The target was RimI from Eubacteriales, an enzyme that acetylates ribosomal protein S18. The sequence used may be a single domain of it.

Target sequence: MDFQVIRATREFAFDMGYVHSCSWQEAYTGIIPDEIIKTFTPENRAKIFLDVLENPLEEYYLFKVDDRPAGIASLAKSHEKNMPNYIGEIYSIYFHPDFWGTEVTQKGFQFCINRLKDLGFSEITIWVLNDNLRAKRFYERNGFKLDGNSKEIEIGVKLLEVRYSKRIL

Starting nanobody (VHH): QVQLVESGGGLVRPGGSLRLSCAASGSLEDANSVGWYRQAPGKQRELVARIYSSDSTDYADSVKGRFTISRDNAKNAVYLQMNSLKPEDTAVYYCNAWNPRHFLGYYWGQGTQVTVSS

Here is the predicted structure of the unmutated complex.
């Protein structure tokens, strides 16, 4: 299998939108209201990525397997106000459902960790919906731990987010 | 989803001032940036000013020294103070927020008209 990591540009906006739409449909049915999930079509997400990738504030990545769009991620320094500069963040990471439970998810996740290390961060944070048990277990298997921080986010309804963190050695 | 509502537009004479407000139905603290864009008839939408979660700011060259962007997190609001207005500032002004977490995306307001004429 040929695993590729691509620093995303506008030419990949549809591939990113496709992966995001497919992943969200599978991950968040039963957690996020259906009327919200239905608006996250590949086409609608591609329009968002066309705008974002023109002048991106964060680093955006597309993971491909044998030319198939397999995963997407975004990463940068922590978005949180007053956080130390040595803290990086994986803002989002999603894989197409066909690749869940395969080595592809591990390869993509490890790339994000290594990239944040190369950027000079010594700690990584990830925010996750508290009800996304699959993602929480995946982060825990990769050495991330709940750090006691939580907040509400509104995506059609009020949902709880929790923060995971890991020191990178 | 977060909704953005702009206000404060209107008709003003050259050299005058206006203060635009952008109110959000949800918290703007999670947005990596909040900004003002404008679109004059027959022109493409252009960035006017942007404030980042770090409180750093960007301005279009055409408005530097005349416009100031600020925010009030307690009110979930972002402001654009526009001084020394010129006829070429006439446009519909849009508020925009970007939340990269979970790839939630852009939120756009419906716009407020600013007209600068004698």
């Amino acid at each position: 299998m040929d695993f590729q990591v691509i620093r995303a540009t506008r030419e990949f906006a549809f591939d990113m939108g496709y992966v995001h739409s497919c992943s969200w449909q599978e991950a968040y049915t039963g957690i996020i209201p259906d009327e919200i999930i239905k608006t996250f079509t590949p086409e609608n997400r591609a329009k968002i990525f066309l705008d974002v990738l023109e002048n991106p504030l964060e680093e955006y990545y597309l993971f491909k397997v044998d030319d198939r769009p397999a995963g997407i991620a975004s990463l940068a320094k922590s978005h949180e106000k007053n956080m130390p500069n040595y803290i990086g963040e994986i803002y989002s990471i999603y894989f197409h459902p066909d690749f869940w439970g395969t080595e592809v998810t591990q390869k993509g996740f490890q790339f994000c960790i290594n990239r944040l290390k190369d950027l000079g961060f010594s700690e990584i944070t990830i925010w996750v919906l508290n009800d996304n048990l699959r993602a929480k277990r995946f982060y825990e298997r990769n050495g991330f731990k709940l750090d006691g921080n939580s907040k509400e986010i509104e995506i059609g309804v009020k949902l709880l987010e929790v923060r995971y963190s890991k020191r990178i050695l | 989803q977060v909704q953005l509502v702009e206000s404060g537009g209107g008709l003003v004479r050259p050299g005058g001032s206006l203060r635009l407000s952008c109110a959000a139905s949800g918290s703007l603290e999670d947005a990596n940036s909040v900004g003002w864009y404008r679109q004059a008839p027959g022109k493409q939408r252009e960035l006017v000013a942007r404030i980042y979660s770090s409180d750093s700011t960007d301005y279009a060259d055409s408005v530097k020294g005349r416009f100031t962007i600020s925010r009030d997190n307690a009110k979930n609001a972002v402001y654009l103070q526009m001084n020394s207005l010129k006829p070429e500032d006439t446009a519909v002004y849009y508020c925009n927020a970007w939340n990269p977490r979970h790839f939630l995306g852009y939120y756009w307001g419906q716009g407020t008209q600013v007209t600068v004429s004698s």

The site combined helical residues such as His20, Ile48 and Asp51, strand residues such as Tyr60, Ser92 and Tyr94, and loop residues such as Leu57 and His79. The starting nanobody met it mainly through CDR3. All structures and outcomes here came from prediction, and none was measured in a lab.

Residues are numbered sequentially along each chain, without an antibody numbering scheme, and belong to the nanobody unless marked as the target's. Each mutant was made from and compared with the parent sequence, the best design up to that point.

## Mutant 1: position 103

The edit was serine in place of Phe103 in CDR3. The ring had sat in a pocket lined by target residues including His20, Phe49, Tyr60, Ile72 and Tyr94.

Predicted affinity held about level, and the parent sequence stayed. Serine kept contact with target His20 and Arg45 and hydrogen-bonded to target Ser92, but most of the packing disappeared, as did hydrogen bonds from Trp98, Pro100 and His102. The contacts do not explain why these losses cost so little.

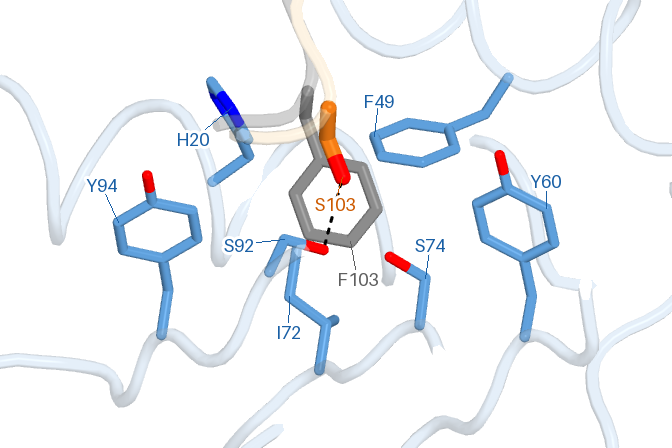
Serine in place of Phe103 near target His20, Phe49 and Tyr94, with the old side chain gray, the new one orange and target residues blue. Dashes in these pictures mark polar contacts in a single prediction; the text counts only contacts that most of the models share.

## Mutant 2: positions 98, 100 and 101

This mutant had arginine in place of Trp98, serine in place of Pro100 and threonine in place of Arg101, all in CDR3. Trp98 had packed against target Ile48, Val52 and Tyr60, and Pro100 against target Glu58 and Tyr91. Arg101 had formed a salt bridge with target Glu161.

Predicted affinity fell, and the edits were dropped. The nanobody could not be placed reliably, so new contacts were unknown. A charge on a largely nonpolar patch and a looser loop were both plausible causes, but no edit could be singled out.

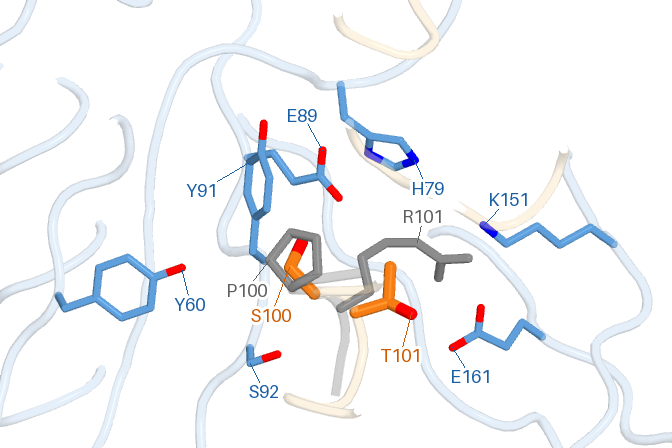
Threonine in place of Arg101 and serine in place of Pro100, with target Tyr91, Ser92 and Glu161.

## Mutant 3: positions 98, 101 and 104

Here the edits were methionine in place of Trp98, threonine in place of Arg101 and tryptophan in place of Leu104. The first two old residues had the contacts just described, while Leu104 had rested against target Trp24 and Ile155.

The combination was expected to hurt and was discarded. Its modelled position was too uncertain to interpret. Methionine could not have reproduced Trp98's hydrogen bonds to target Glu58 and Tyr60, and tryptophan may have been too bulky at 104, but neither idea was tested alone.

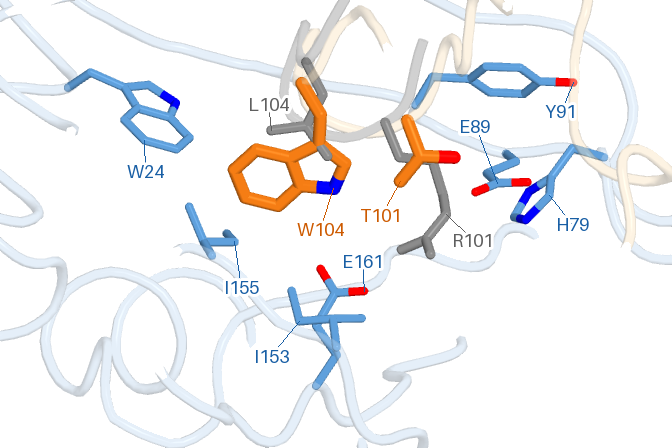
Tryptophan in place of Leu104 and threonine in place of Arg101, with target Trp24, Ile155 and Glu161.

## Mutant 4: position 101

The only edit was leucine in place of Arg101. Besides pairing with target Glu161, the arginine had lain against target His79 and Trp127, close to the like charge of target Lys151.

The predicted effect was negative, so arginine stayed. No dependable binding geometry emerged. A purely hydrophobic side chain may have been a poor match for these partly charged surroundings.

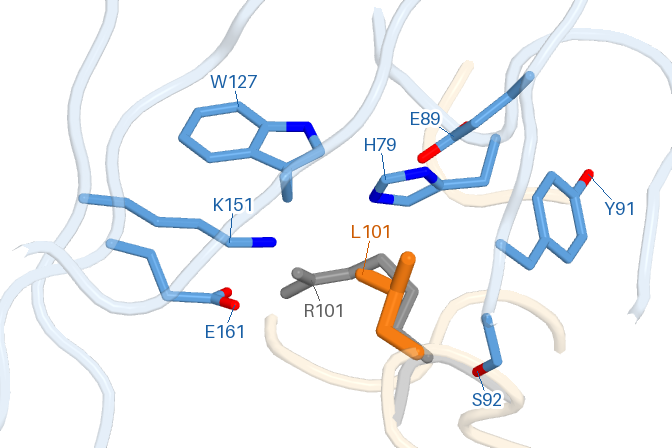
Leucine in place of Arg101, with target His79, Trp127, Lys151 and Glu161.

## Mutant 5: positions 101, 104 and 106

This mutant carried glutamine in place of Arg101, phenylalanine in place of Leu104 and serine in place of Tyr106. The old residues had touched, respectively, target Glu161 and its neighbours, target Trp24 and Ile155, and target Asp51 and Val52.

Predicted affinity decreased, leaving the parent sequence unchanged. The arrangement of the complex was again uncertain. Lost charge, added bulk or the missing tyrosine ring could each have contributed.

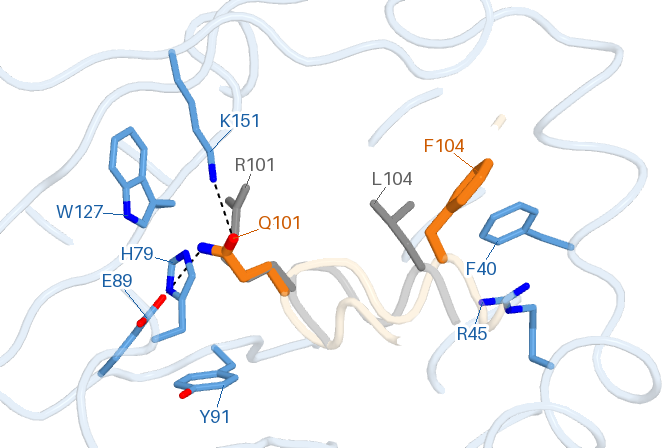
Glutamine in place of Arg101 and phenylalanine in place of Leu104, with target Phe40, Arg45, His79 and Trp127.

## Mutant 6: position 52

In CDR2, the edit was asparagine in place of Tyr52, whose ring had leaned on target Leu57.

Predicted affinity rose, and this became the parent sequence. Asn52 made no lasting target contact itself. However, Asn32 gained a hydrogen bond to target Tyr91, Arg50 gained one to the backbone of target Asn55, and the nanobody's Arg45 formed a salt bridge with target Asp51. Removing the large ring may have let this face settle closer.

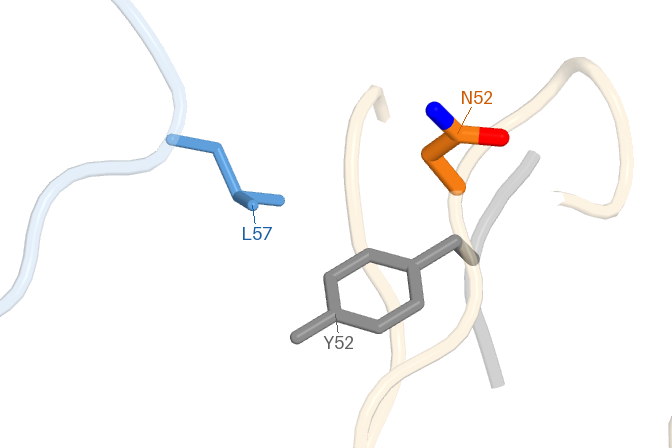
Asparagine in place of Tyr52, with target Leu57.

## Mutant 7: position 103

Next came leucine in place of Phe103, which still filled the pocket around target Phe49, Tyr60, Ile72 and Tyr94.

The edit was predicted to be harmless, but offered no gain and was not kept. Leucine reached target His20, Phe49 and Tyr94 but not the rest of the lining, and the backbone hydrogen bonds from this loop to target Ser92 were lost. As with serine, an incompletely filled pocket seemed tolerable.

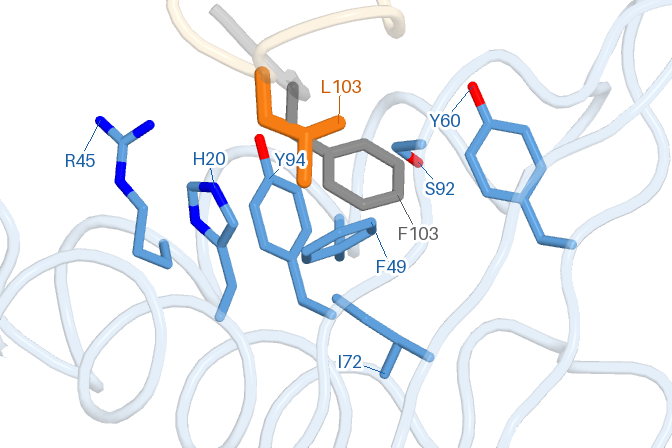
Leucine in place of Phe103, with target His20, Phe49, Tyr60 and Tyr94.

## Mutant 8: position 100

The edit was methionine in place of Pro100. Proline had packed against target Glu58 and Tyr91, with its backbone hydrogen-bonded to target Ser92.

This was predicted to be harmful, and proline was retained. Methionine kept the backbone bond but turned toward target Ile48 and Val52. Trp98 lost its contact with that isoleucine, and the new links from Asn32 and the nanobody's Arg45 vanished. Proline's compact, rigid ring probably held the loop in a better shape.

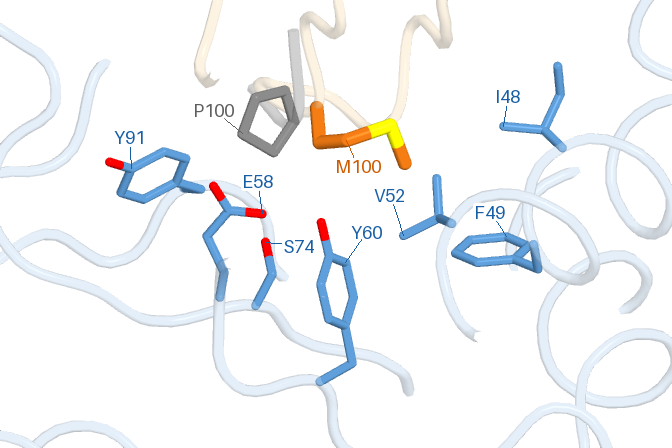
Methionine in place of Pro100, with target Ile48, Val52, Glu58 and Tyr91.

## Mutant 9: positions 29, 55 and 101

This mutant combined serine in place of Glu29 in CDR1, glycine in place of Asp55 in CDR2 and threonine in place of Arg101. Neither acidic residue had a persistent target contact in the parent sequence. Arg101 had touched target His79, Tyr91 and Trp127 and paired with target Glu161, still near target Lys151.

Predicted affinity increased, and all three edits were carried forward. Ser29 grazed target Lys81, Gly55 made no stable contact, and Thr101 only brushed the arginine's former surroundings. Leu47 gained packing against target Glu54, and Arg50 bonded to the backbone of target Asp51 and Glu54. Asp30 lost its salt bridge to target Lys151, and Tyr106 left target Val52.

Smaller side chains or relief of charge repulsion may have allowed better seating, though the credit could not be divided. Arginine was evidently dispensable in this setting, even though threonine at 101 had also appeared in mutants 2 and 3.

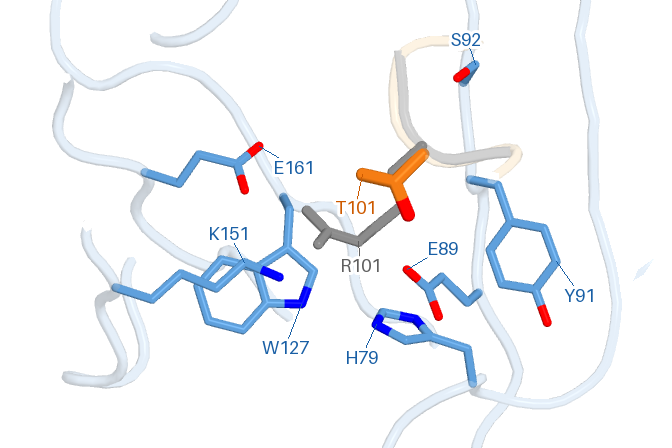
Threonine in place of Arg101, with target His79, Trp127, Lys151 and Glu161.

## Mutant 10: position 103

The edit was glutamine in place of Phe103, whose ring remained among target His20, Phe49, Tyr60, Ile72 and Tyr94.

Predicted affinity fell, so phenylalanine stayed. Glutamine touched target His20 and Phe49 and hydrogen-bonded to target Ser92. Pro100 and His102 lost their backbone bonds to that serine, and Leu47 left target Glu54. The backbone bonds had also gone with serine and leucine at 103, so their loss alone was no explanation. Burying a longer polar side chain in a largely hydrophobic pocket may have added a cost.

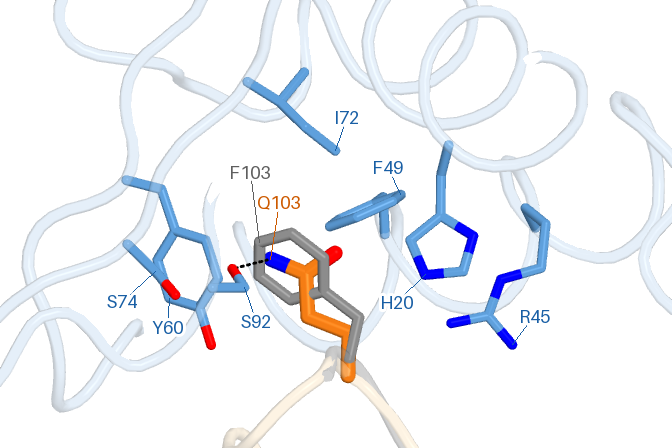
Glutamine in place of Phe103, with target His20, Phe49, Tyr60 and Ser92.

## Mutant 11: position 56

This mutant had arginine in place of Ser56, a CDR2 residue that had only skimmed target Leu57.

The predicted effect was neutral, and the edit was left behind. Arginine packed against that leucine and hydrogen-bonded to its backbone. The cost of ordering a long, flexible side chain may have offset these gains.

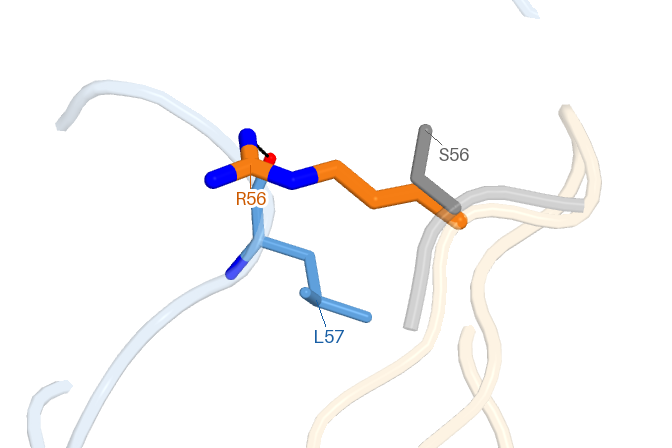
Arginine in place of Ser56, with target Leu57.

## Mutant 12: position 58

The edit was alanine in place of Asp58 in CDR2, which had been in faint contact with target Asn55 and Leu57.

It was expected to help and entered the parent sequence. Alanine packed against target Leu57. A methyl group probably suited that hydrophobic neighbour better than a carboxylate, which is costly to remove from water.

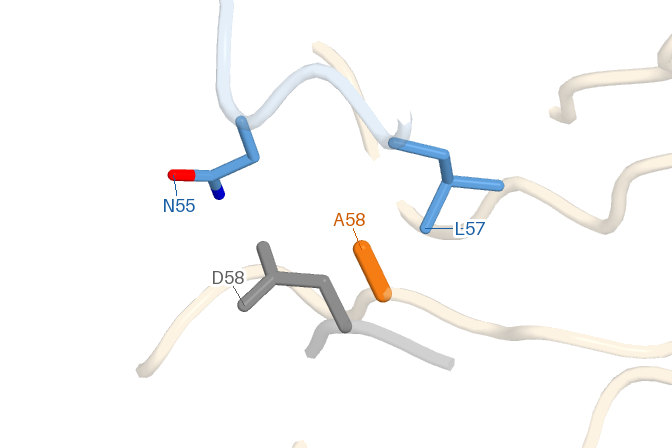
Alanine in place of Asp58, with target Asn55 and Leu57.

## Mutant 13: position 52

Here the edit was valine in place of Asn52, which by now rested against target Leu57.

Predicted affinity decreased, and asparagine was kept. Valine touched the same leucine and His102 gained contact with target Val128, so the contacts did not account for the decline. Together with the tyrosine result, it suggested that a small polar residue suited this position better than a more hydrophobic one.

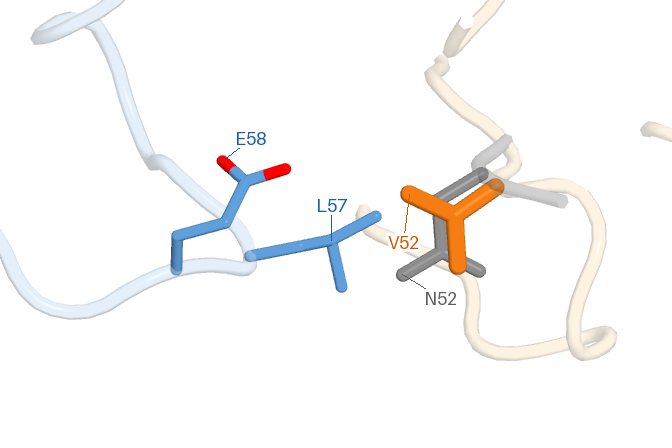
Valine in place of Asn52, with target Leu57 and Glu58.

## Mutant 14: position 51

The edit was leucine in place of Ile51, a CDR2 residue in marginal contact with target Leu57.

Predicted affinity was essentially unchanged, and the parent sequence stood. Leu51 had no consistent target contact, while Ser56 now packed against target Leu57. Position 51 probably contributed little directly to the interface.

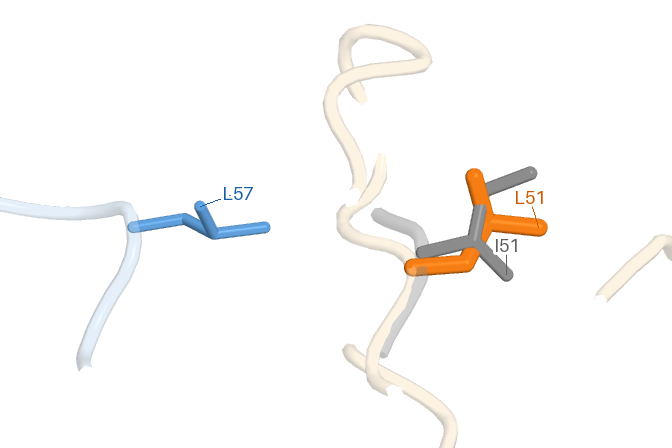
Leucine in place of Ile51, with target Leu57.

## Mutant 15: positions 52, 53 and 100

This mutant combined alanine in place of Asn52, asparagine in place of Ser53 and serine in place of Pro100. Asn52 had touched target Leu57, Ser53 had hydrogen-bonded to the backbone of target His79, and Pro100 had packed against target Glu58 and Tyr91.

Predicted affinity fell steeply, and none of the edits was kept. Ala52 still met target Leu57, and Asn53 kept the hydrogen bond and added packing against target His79, which Ala31 no longer touched. Ser100 held its backbone bond to target Ser92 but lost proline's packing, while Asn32 moved against target Tyr91. Losing proline and Asn52 may both have mattered, as the single edits at those positions suggested, but their shares were unknown.

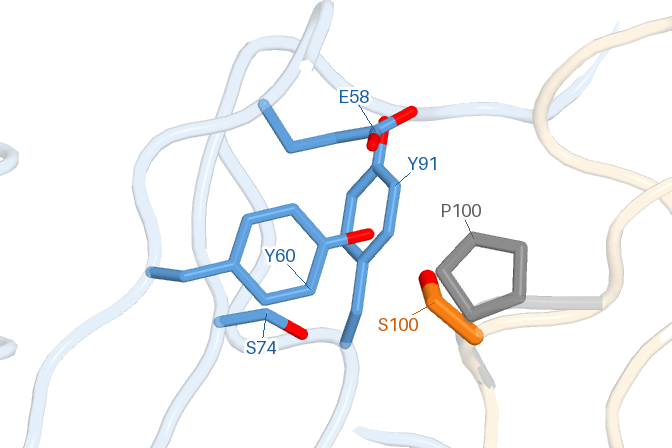
Serine in place of Pro100, with target Glu58, Tyr60 and Tyr91.

## Mutant 16: positions 31, 100 and 106

The edits were isoleucine in place of Ala31 in CDR1, serine in place of Pro100 and serine in place of Tyr106. Ala31 had packed against target His79, and Pro100 against target Glu58 and Tyr91. Tyr106 had lain on target Ile48 and hydrogen-bonded to target Asp51.

The set was predicted to be harmful and was rejected. Ile31 found no stable contact, Ser100 made only glancing ones, and Ser106 scarcely reached target Ile48. Contact thinned at all three positions, which probably explained the decline without isolating a cause.

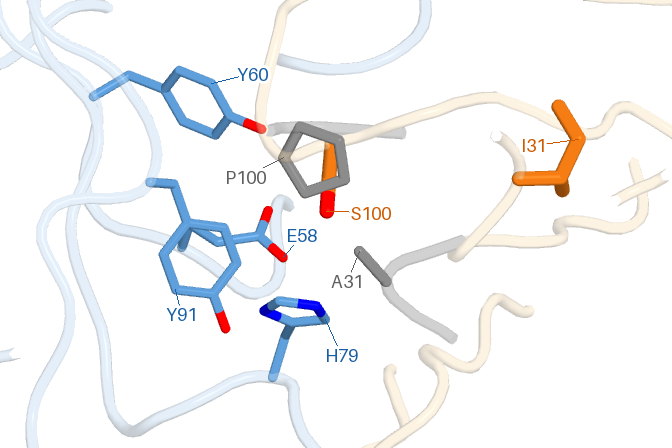
Serine in place of Pro100 and isoleucine in place of Ala31, with target Glu58, His79 and Tyr91.

## The best design

Mutant 12 was the best overall, with a confidently modelled interface and a predicted affinity far above the start. It carried serine in place of Glu29, asparagine in place of Tyr52, glycine in place of Asp55, alanine in place of Asp58 and threonine in place of Arg101.

Final sequence: QVQLVESGGGLVRPGGSLRLSCAASGSLSDANSVGWYRQAPGKQRELVARINSSGSTAYADSVKGRFTISRDNAKNAVYLQMNSLKPEDTAVYYCNAWNPTHFLGYYWGQGTQVTVSS

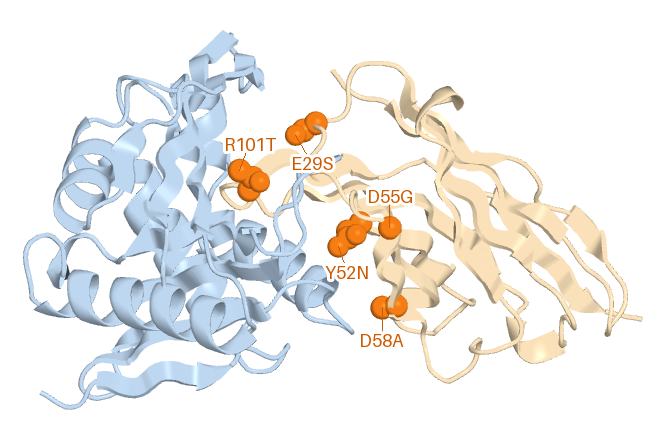
The final complex, with the target pale blue, the nanobody pale orange and the side chains that differ from the start as orange spheres.

## What the predictions favored

CDR3 carried the core of the modelled interface. The predictions favored rigid proline at 100, against target Glu58 and Tyr91, and every mutant lacking it fared worse. Phenylalanine at 103 filled the pocket around target Phe49 and Tyr94, although serine and leucine were tolerated. His102, never edited, hydrogen-bonded to target Ser92, Tyr94 and Glu161. Trp98 and Tyr106 offered aromatic surfaces to target Ile48, and Leu104 met target Trp24, Phe40 and Ile155. These three were changed only in combinations, all unfavorable, so keeping them was the cautious choice.

The single edits that improved predicted affinity both made CDR2 side chains smaller near target Leu57: polar asparagine at 52 and nonpolar alanine at 58. Alongside them, Arg50 bonded to the backbone of target Asp51, Glu54 and Asn55, while framework Tyr37, Arg45 and Leu47 engaged target Asp51 and Glu54. Small, uncharged residues at 29, 55 and 101 were favored as a set.

The predictions argued against tyrosine or valine at 52, aspartate at 58, methionine at 100, leucine at 101 and glutamine at 103.